Researcher: The target is a eukaryotic NAD(P)-binding domain-containing protein: MAIVVNGDACKAEDVEKAFTAIDGVDAVVSTIGGTTADPIADSQGNINLIDAAVRHGVKKFVLVTSIGTGNSKDAPPPHVYDVLKPVLLEKEKAEERLKAAGDKMTFVIVRPGGLKSEPATGTGVLTEDITVCGSITREDVADLVLKALRSDLANNKVLSAVDSASLDAQFEVFAL

The starting minibinder is: MSDEDEFDLSFADFALILPRDPDAPPSVLFNKPGGRIDARSALRLADNLGELRSPEPARELREALERIIAEQERR

In silico complex, binder last:
């Protein structure tokens, strides 16, 4: 049976319940996020997960954030960045905590572009190019997250996820 | 401007905690009590899990997420 913890990621005890429900945790995929009105889950919720993962001996942690986080802050158009900034700054805190844990736990950071609620296209790609911005379907992101989780080539990488078919610009694709 | 398409940064809004044993069930942690998850992201992640783990845990995860999504749609 899948174990559902209907808790609050910002409460460390609820996070702990999710880890102790399992006998031996191997990996975590976090897609926890806040909203522009209440962005704290992007930082506190993800930090609680990261800290618990280290305590529980997790081998690999995949964190989904967003293009515009950290060193990709100049990739989105300025007006888009200005709207999203409260959330992007909180995502940056989570990314920094995860990278700081990198000597104890393998990480992958996946930064999707603008999310579309459409079926998978099959043309979603990963890139280390921090200047790239674009859109991507939610199902393509889910497929790229799986690839990042299963591939050692993605280990300890920060990777933007975009639909290559939606872009005019040339950029280096990160092959998995 | 669509409230869901261009500025929505919430991909799936839950965490998957994966056991070492590929036959054992995963744990799912919600962002907040009674919070919403995105159906496309959630169901695709669950289906993709079957490529890494035994089919039974992936199917059970999908079924659990489907029930949660159905409850969300009634609220």
């Amino acid at each position: 049976m899948a174990i559902v913890v209907n808790g609050d990621a910002c409460k460390a005890e609820d996070v702990e319940k999710a880890f102790t429900a399992i006998d031996g945790v191997d990996a975590v995929v976090s897609t926890i996020g806040g909203t522009t009105a209440d962005p704290i889950a992007d930082s506190q919720g993800n930090i609680n997960l990261i800290d618990a993962a280290v305590r529980h001996g997790v081998k690999k942690f995949v964190l989904v954030t967003s293009i515009g986080t950290g060193n990709s802050k100049d990739a989105p158009p300025p007006h888009v960045y200005d709207v999203l900034k409260p959330v992007l700054l909180e995502k940056e805190k989570a990314e920094e905590r995860l990278k700081a844990a990198g000597d104890k736990m393998t990480f992958v950071i996946v930064r999707p572009g603008g999310l579309k609620s459409e079926p998978a296209t099959g043309t979603g790609v990963l890139t280390e190019d921090i200047t790239v911005c674009g859109s991507i379907t939610r199902e393509d992101v889910a497929d790229l997250v799986l690839k990042a989780l299963r591939s050692d080539l993605a280990n300890n990488k920060v990777l933007s996820a975009v639909d290559s078919a939606s872009l005019d610009a040339q950029f280096e694709v990160f092959a998995l | 401007m669509s409230d869901e398409d261009e500025f929505d940064l919430s991909f799936a809004d839950f965490a998957l905690i994966l056991p070492r044993d590929p036959d054992a069930p995963p744990s799912v942690l919600f962002n907040k009590p009674g919070g919403r998850i995105d159906a496309r992201s959630a169901l695709r992640l669950a289906d993709n899990l079957g490529e890494l783990r035994s089919p039974e845990p992936a199917r059970e995860l999908r079924e659990a997420l489907e029930r949660i999504i159905a409850e969300q749609e009634r609220r």

Modeller: Every structure and outcome here is a computed prediction, not a laboratory measurement.

Researcher: What does L9Y+F11L do to the binder?

Modeller: Predicted binding is about unchanged. In the binder's early loop, Y9 keeps target L84 but loses V87 and K91, while the smaller L11 gives up target V64, L115 and A142. Some of this nonpolar contact seems dispensable.

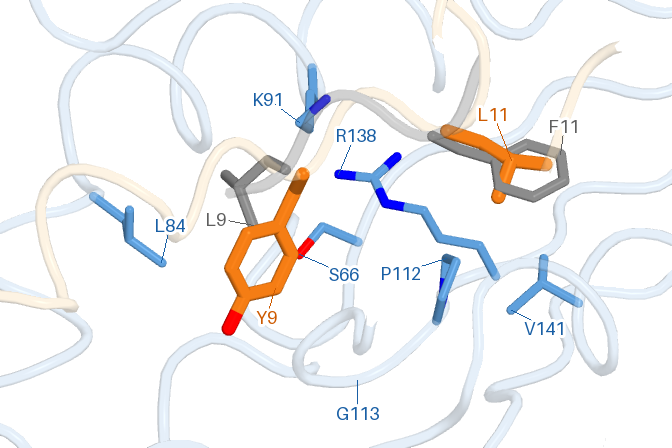
L9Y+F11L near target L84, K91, R138 and V141, with old side chains gray, new ones orange and target residues blue. Dashes in these pictures mark polar contacts in a single prediction; the description keeps to bonds found in a majority of the models.

Researcher: And I17A+L61R?

Modeller: That mutant is expected to be a far weaker binder. From the first strand, I17 fills a hydrophobic patch of target A18, F19, I22, V25 and V28; alanine reaches only V25. In the second helix, R61 loses target A2 and just grazes M1. The emptied patch is a plausible cause, though either swap could contribute.

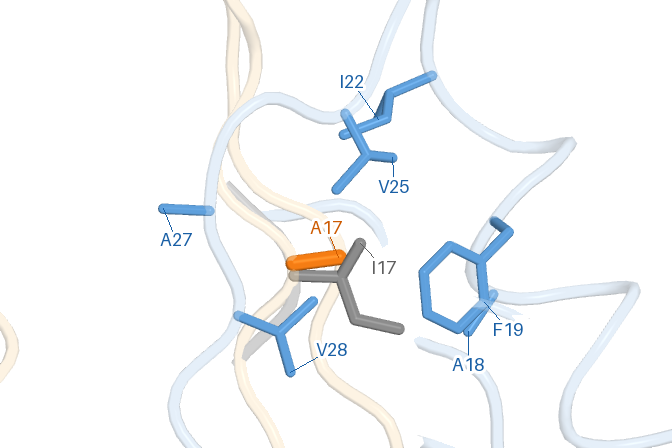
I17A beside target A18, F19, I22, V25 and V28.

Researcher: How does F7L+E60P fare?

Modeller: It is predicted to bind worse. Loop residue 7 shifts from target V80 and L84 to V83. P60 loses glutamate's hydrogen bond to the target M1 backbone, and proline may also strain the second helix.

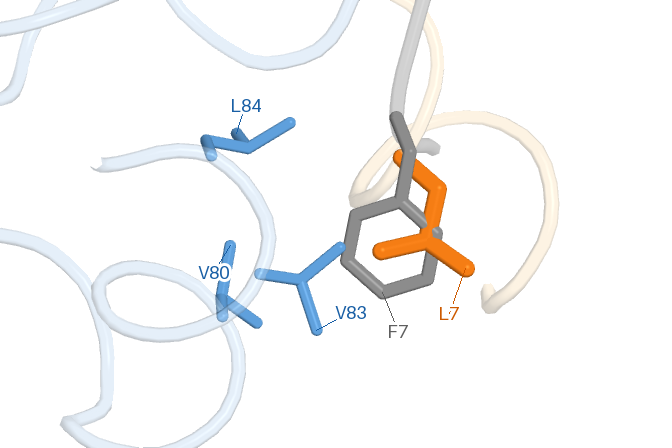
F7L with target V80, V83 and L84.

Researcher: What about A12I+V28W?

Modeller: The calculation disfavors it. Loop residue 12 still touches target T31, and residue 28 in the second strand keeps its backbone hydrogen bonds to target I3 and V5. The added bulk finds no new partners, but these contacts don't explain the decline.

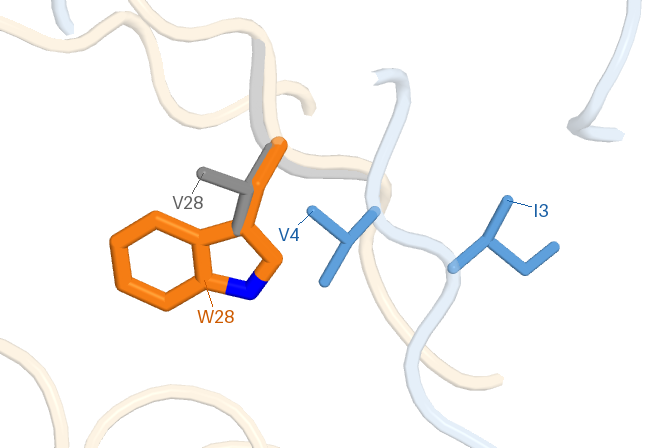
V28W next to target I3 and V4.

Researcher: Does F7V+L16K change anything?

Modeller: It is predicted to weaken binding. V7 keeps target L84 but loses V80, while K16 preserves the first strand's backbone pairing with target V29. A charge may suit that strand less than leucine does, although the swaps can't be separated.

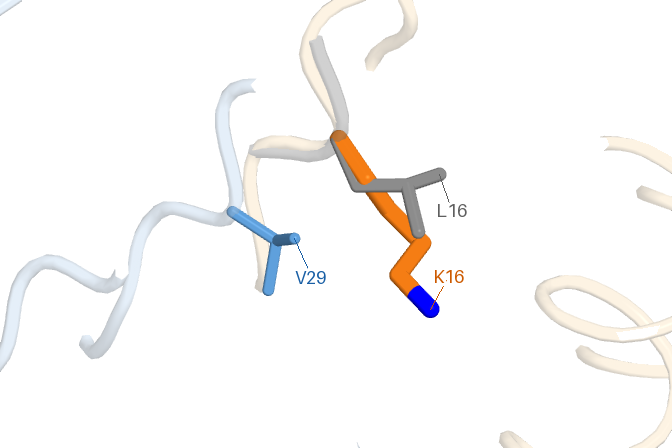
L16K alongside target V29.

Researcher: What happens with F14L+L45I?

Modeller: The mutant is expected to bind about as well as the incumbent. Strand residue 14 holds target T31 through its backbone, which leucine does too. In the first helix, I45 trades target A142 and V145 for L146, one nonpolar surface for another.

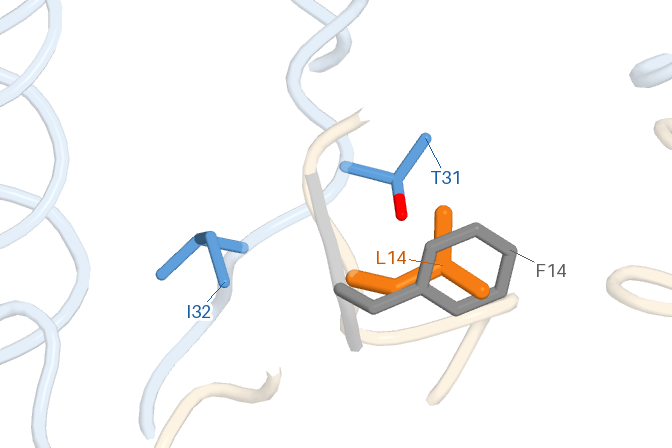
F14L near target T31 and I32.

Researcher: And F7N+D13N?

Modeller: The calculation has no real preference. Loop residue N13 keeps aspartate's hydrogen bonds to target T31 and G33, so the charge looks unnecessary. N7 has no lasting target contact, which suggests that the earlier declines with position 7 swaps may owe more to E60P and L16K.

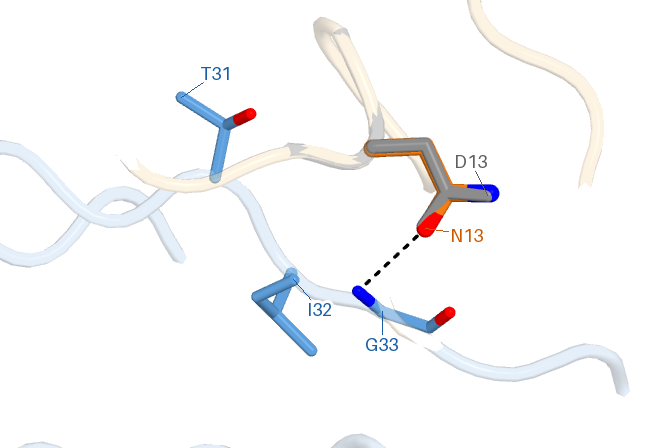
D13N with target T31, I32 and G33.

Researcher: Where does L29I+L52A land?

Modeller: Predicted binding stays level. In the second strand, I29 keeps target V15 and A18, exchanging V5 and A9 for D14. At the end of the first helix, A52 loses target L149 but still meets L146 and R150, apparently enough.

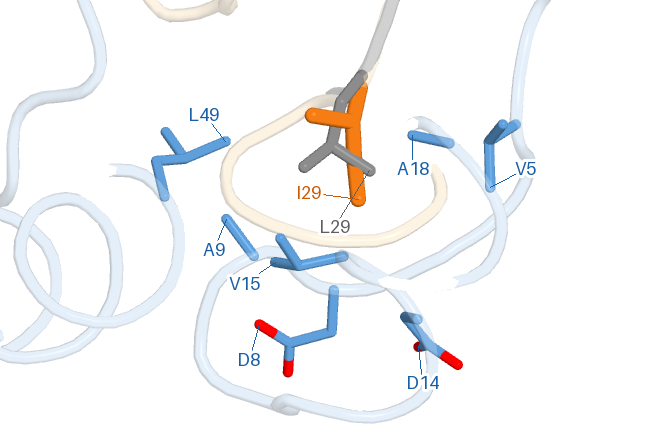
L29I among target V5, A9, D14, V15 and A18.

Researcher: How about R20L+L52F?

Modeller: It is predicted to bind much like the incumbent. Loop residue L20 removes a positive charge near target K59 and lies against G24, V25 and D26, but loses a hydrogen bond to the V25 backbone; these effects may cancel. F52 meets the same target residues as leucine, so size seems to matter little there.

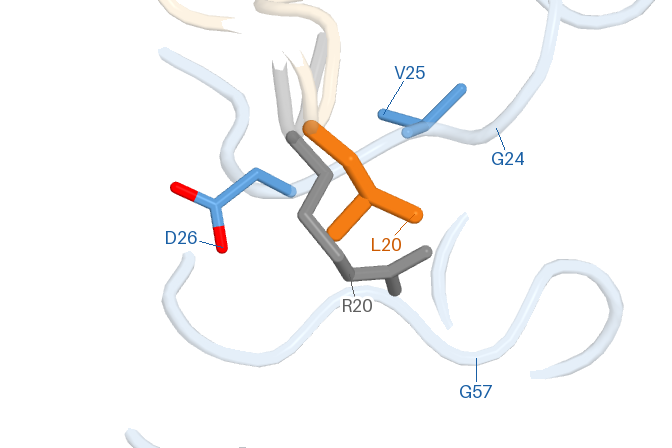
R20L beside target G24, V25 and D26.

Researcher: What does L18S+N48L give?

Modeller: It is strongly disfavored by the calculation. S18 keeps the first strand's backbone pairing with target D26 and A27, though serine offers less nonpolar surface. In the first helix, N48 hydrogen-bonds to target D143 and the A142 backbone. Leucine cannot, and leaving that acid against a greasy side chain may be costly.

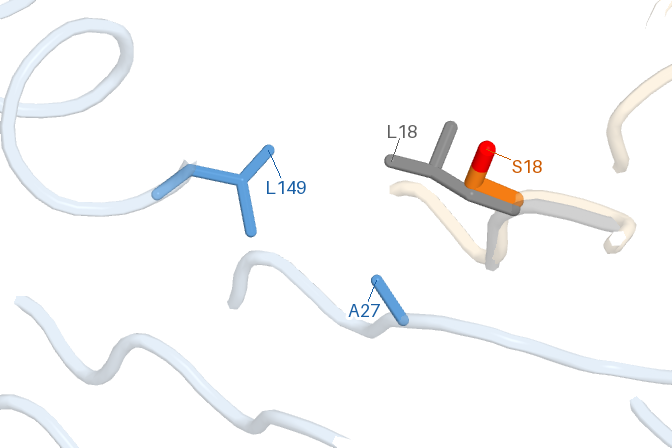
L18S near target A27 and L149.

Researcher: And P26R+N48D?

Modeller: This pair is predicted to weaken binding sharply. R26, just before the second strand, adds a backbone hydrogen bond to target M1 but lacks proline's rigidity. D48 loses asparagine's hydrogen bonds and puts a negative charge beside target D143, so repulsion is a likely contributor.

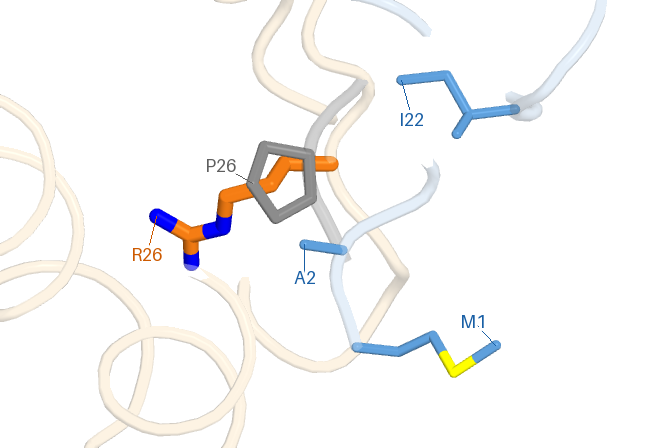
P26R with target M1, A2 and I22.

Researcher: What comes of S10R+N48K?

Modeller: It is expected to be a stronger binder and becomes the incumbent. Loop residue R10 keeps its backbone hydrogen bond to target R138 and adds one to G34. K48 rests against target A142, D143 and L146. A positive charge near D143 plausibly helps, which fits the declines with leucine and aspartate, but R10 may share the credit.

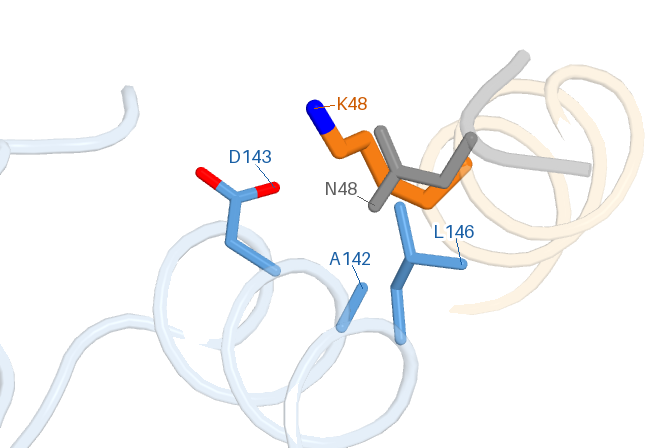
N48K beside target A142, D143 and L146.

Researcher: What does F30P+E60A do on that background?

Modeller: The calculation favors it, so both swaps carry forward. P30 gives up the second strand's contacts with target V4 and N6 and a backbone hydrogen bond to V5, now only brushing that stretch. A60 still touches target M1, without the hydrogen bond. These losses don't explain the gain; proline might fix the strand's end in a useful shape, and alanine suits a helix.

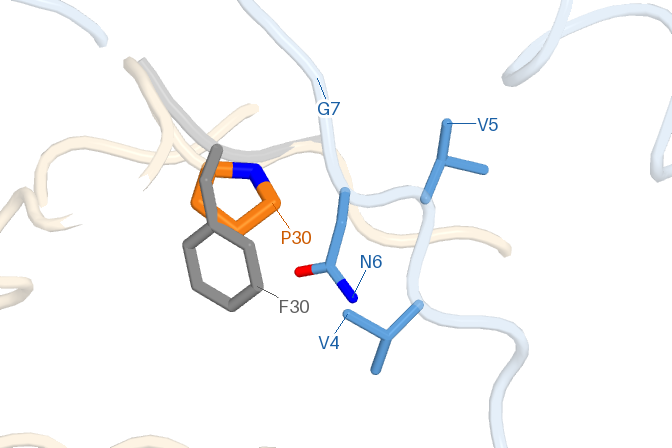
F30P near target V4, V5, N6 and G7.

Researcher: How does N31F+R40T compare?

Modeller: It is predicted to bind worse than the incumbent. Loop residue F31 adds contact with target D38 and A41. In the first helix, however, T40 loses arginine's salt bridge to target E139 and its reach to S117 and E118, which may outweigh that addition.

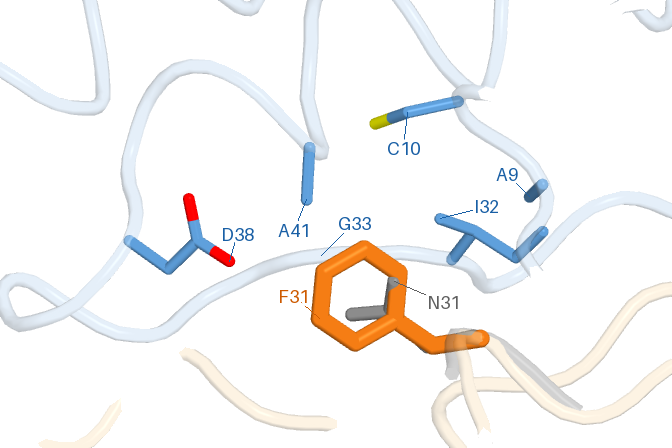
N31F among target A9, I32, D38 and A41.

Researcher: And L29M+K32R?

Modeller: Predicted binding hardly moves, so the incumbent stays. M29 keeps target V15 and A18, trading V5 and A9 for D8 and D14. Loop residue R32 preserves lysine's salt bridge to target D38, so either positive side chain seems to serve.

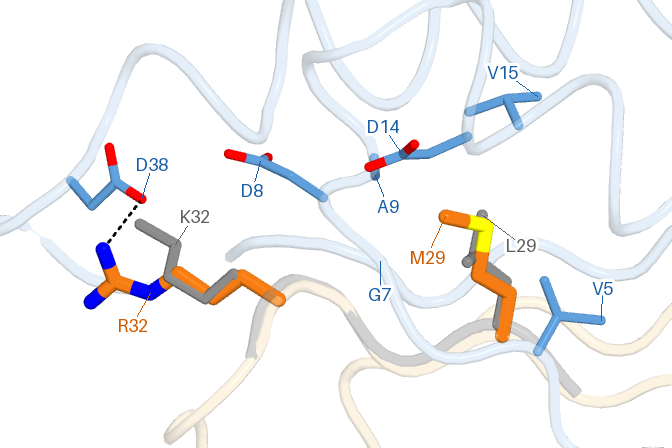
L29M+K32R with target D8, D14, V15 and D38.

Researcher: Which design comes out best overall?

Modeller: The one carrying S10R+F30P+N48K+E60A, which is predicted to bind better than the start, with a confidently modelled interface: MSDEDEFDLRFADFALILPRDPDAPPSVLPNKPGGRIDARSALRLADKLGELRSPEPARALREALERIIAEQERR

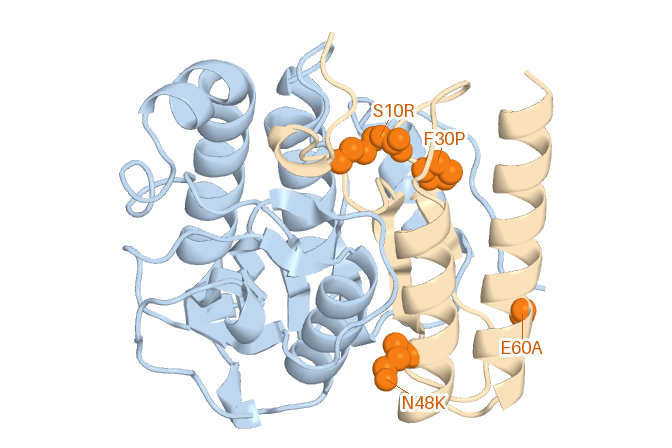
The final complex, with the target pale blue, the binder pale orange and side chains that differ from the start as orange spheres.

Researcher: So what does this target want from a binder?

Modeller: The predictions favor two binder strands that pair with the target's backbone, one along D26 to T31 and the other at I3 and V5. They favor a sizeable hydrophobic side chain at binder position 17, against the patch around target F19. On the first helix, they favor positive side chains facing acids: binder R40 and R44 at target E139, and K48, which forms a salt bridge with target D143 in the final model. Binder positions 29, 45 and 52 accept varied nonpolar residues, 7 need not be hydrophobic, and P30 with A60 is preferred.

The swaps came in pairs, so the cautions are inferences. The predictions argue chiefly against an acid or leucine at binder position 48, shrinking 17, 18 or 40, replacing P26, and adding charge at 16 or 61. More mildly, they discourage bulk at 12 and 28 together, and proline at 60.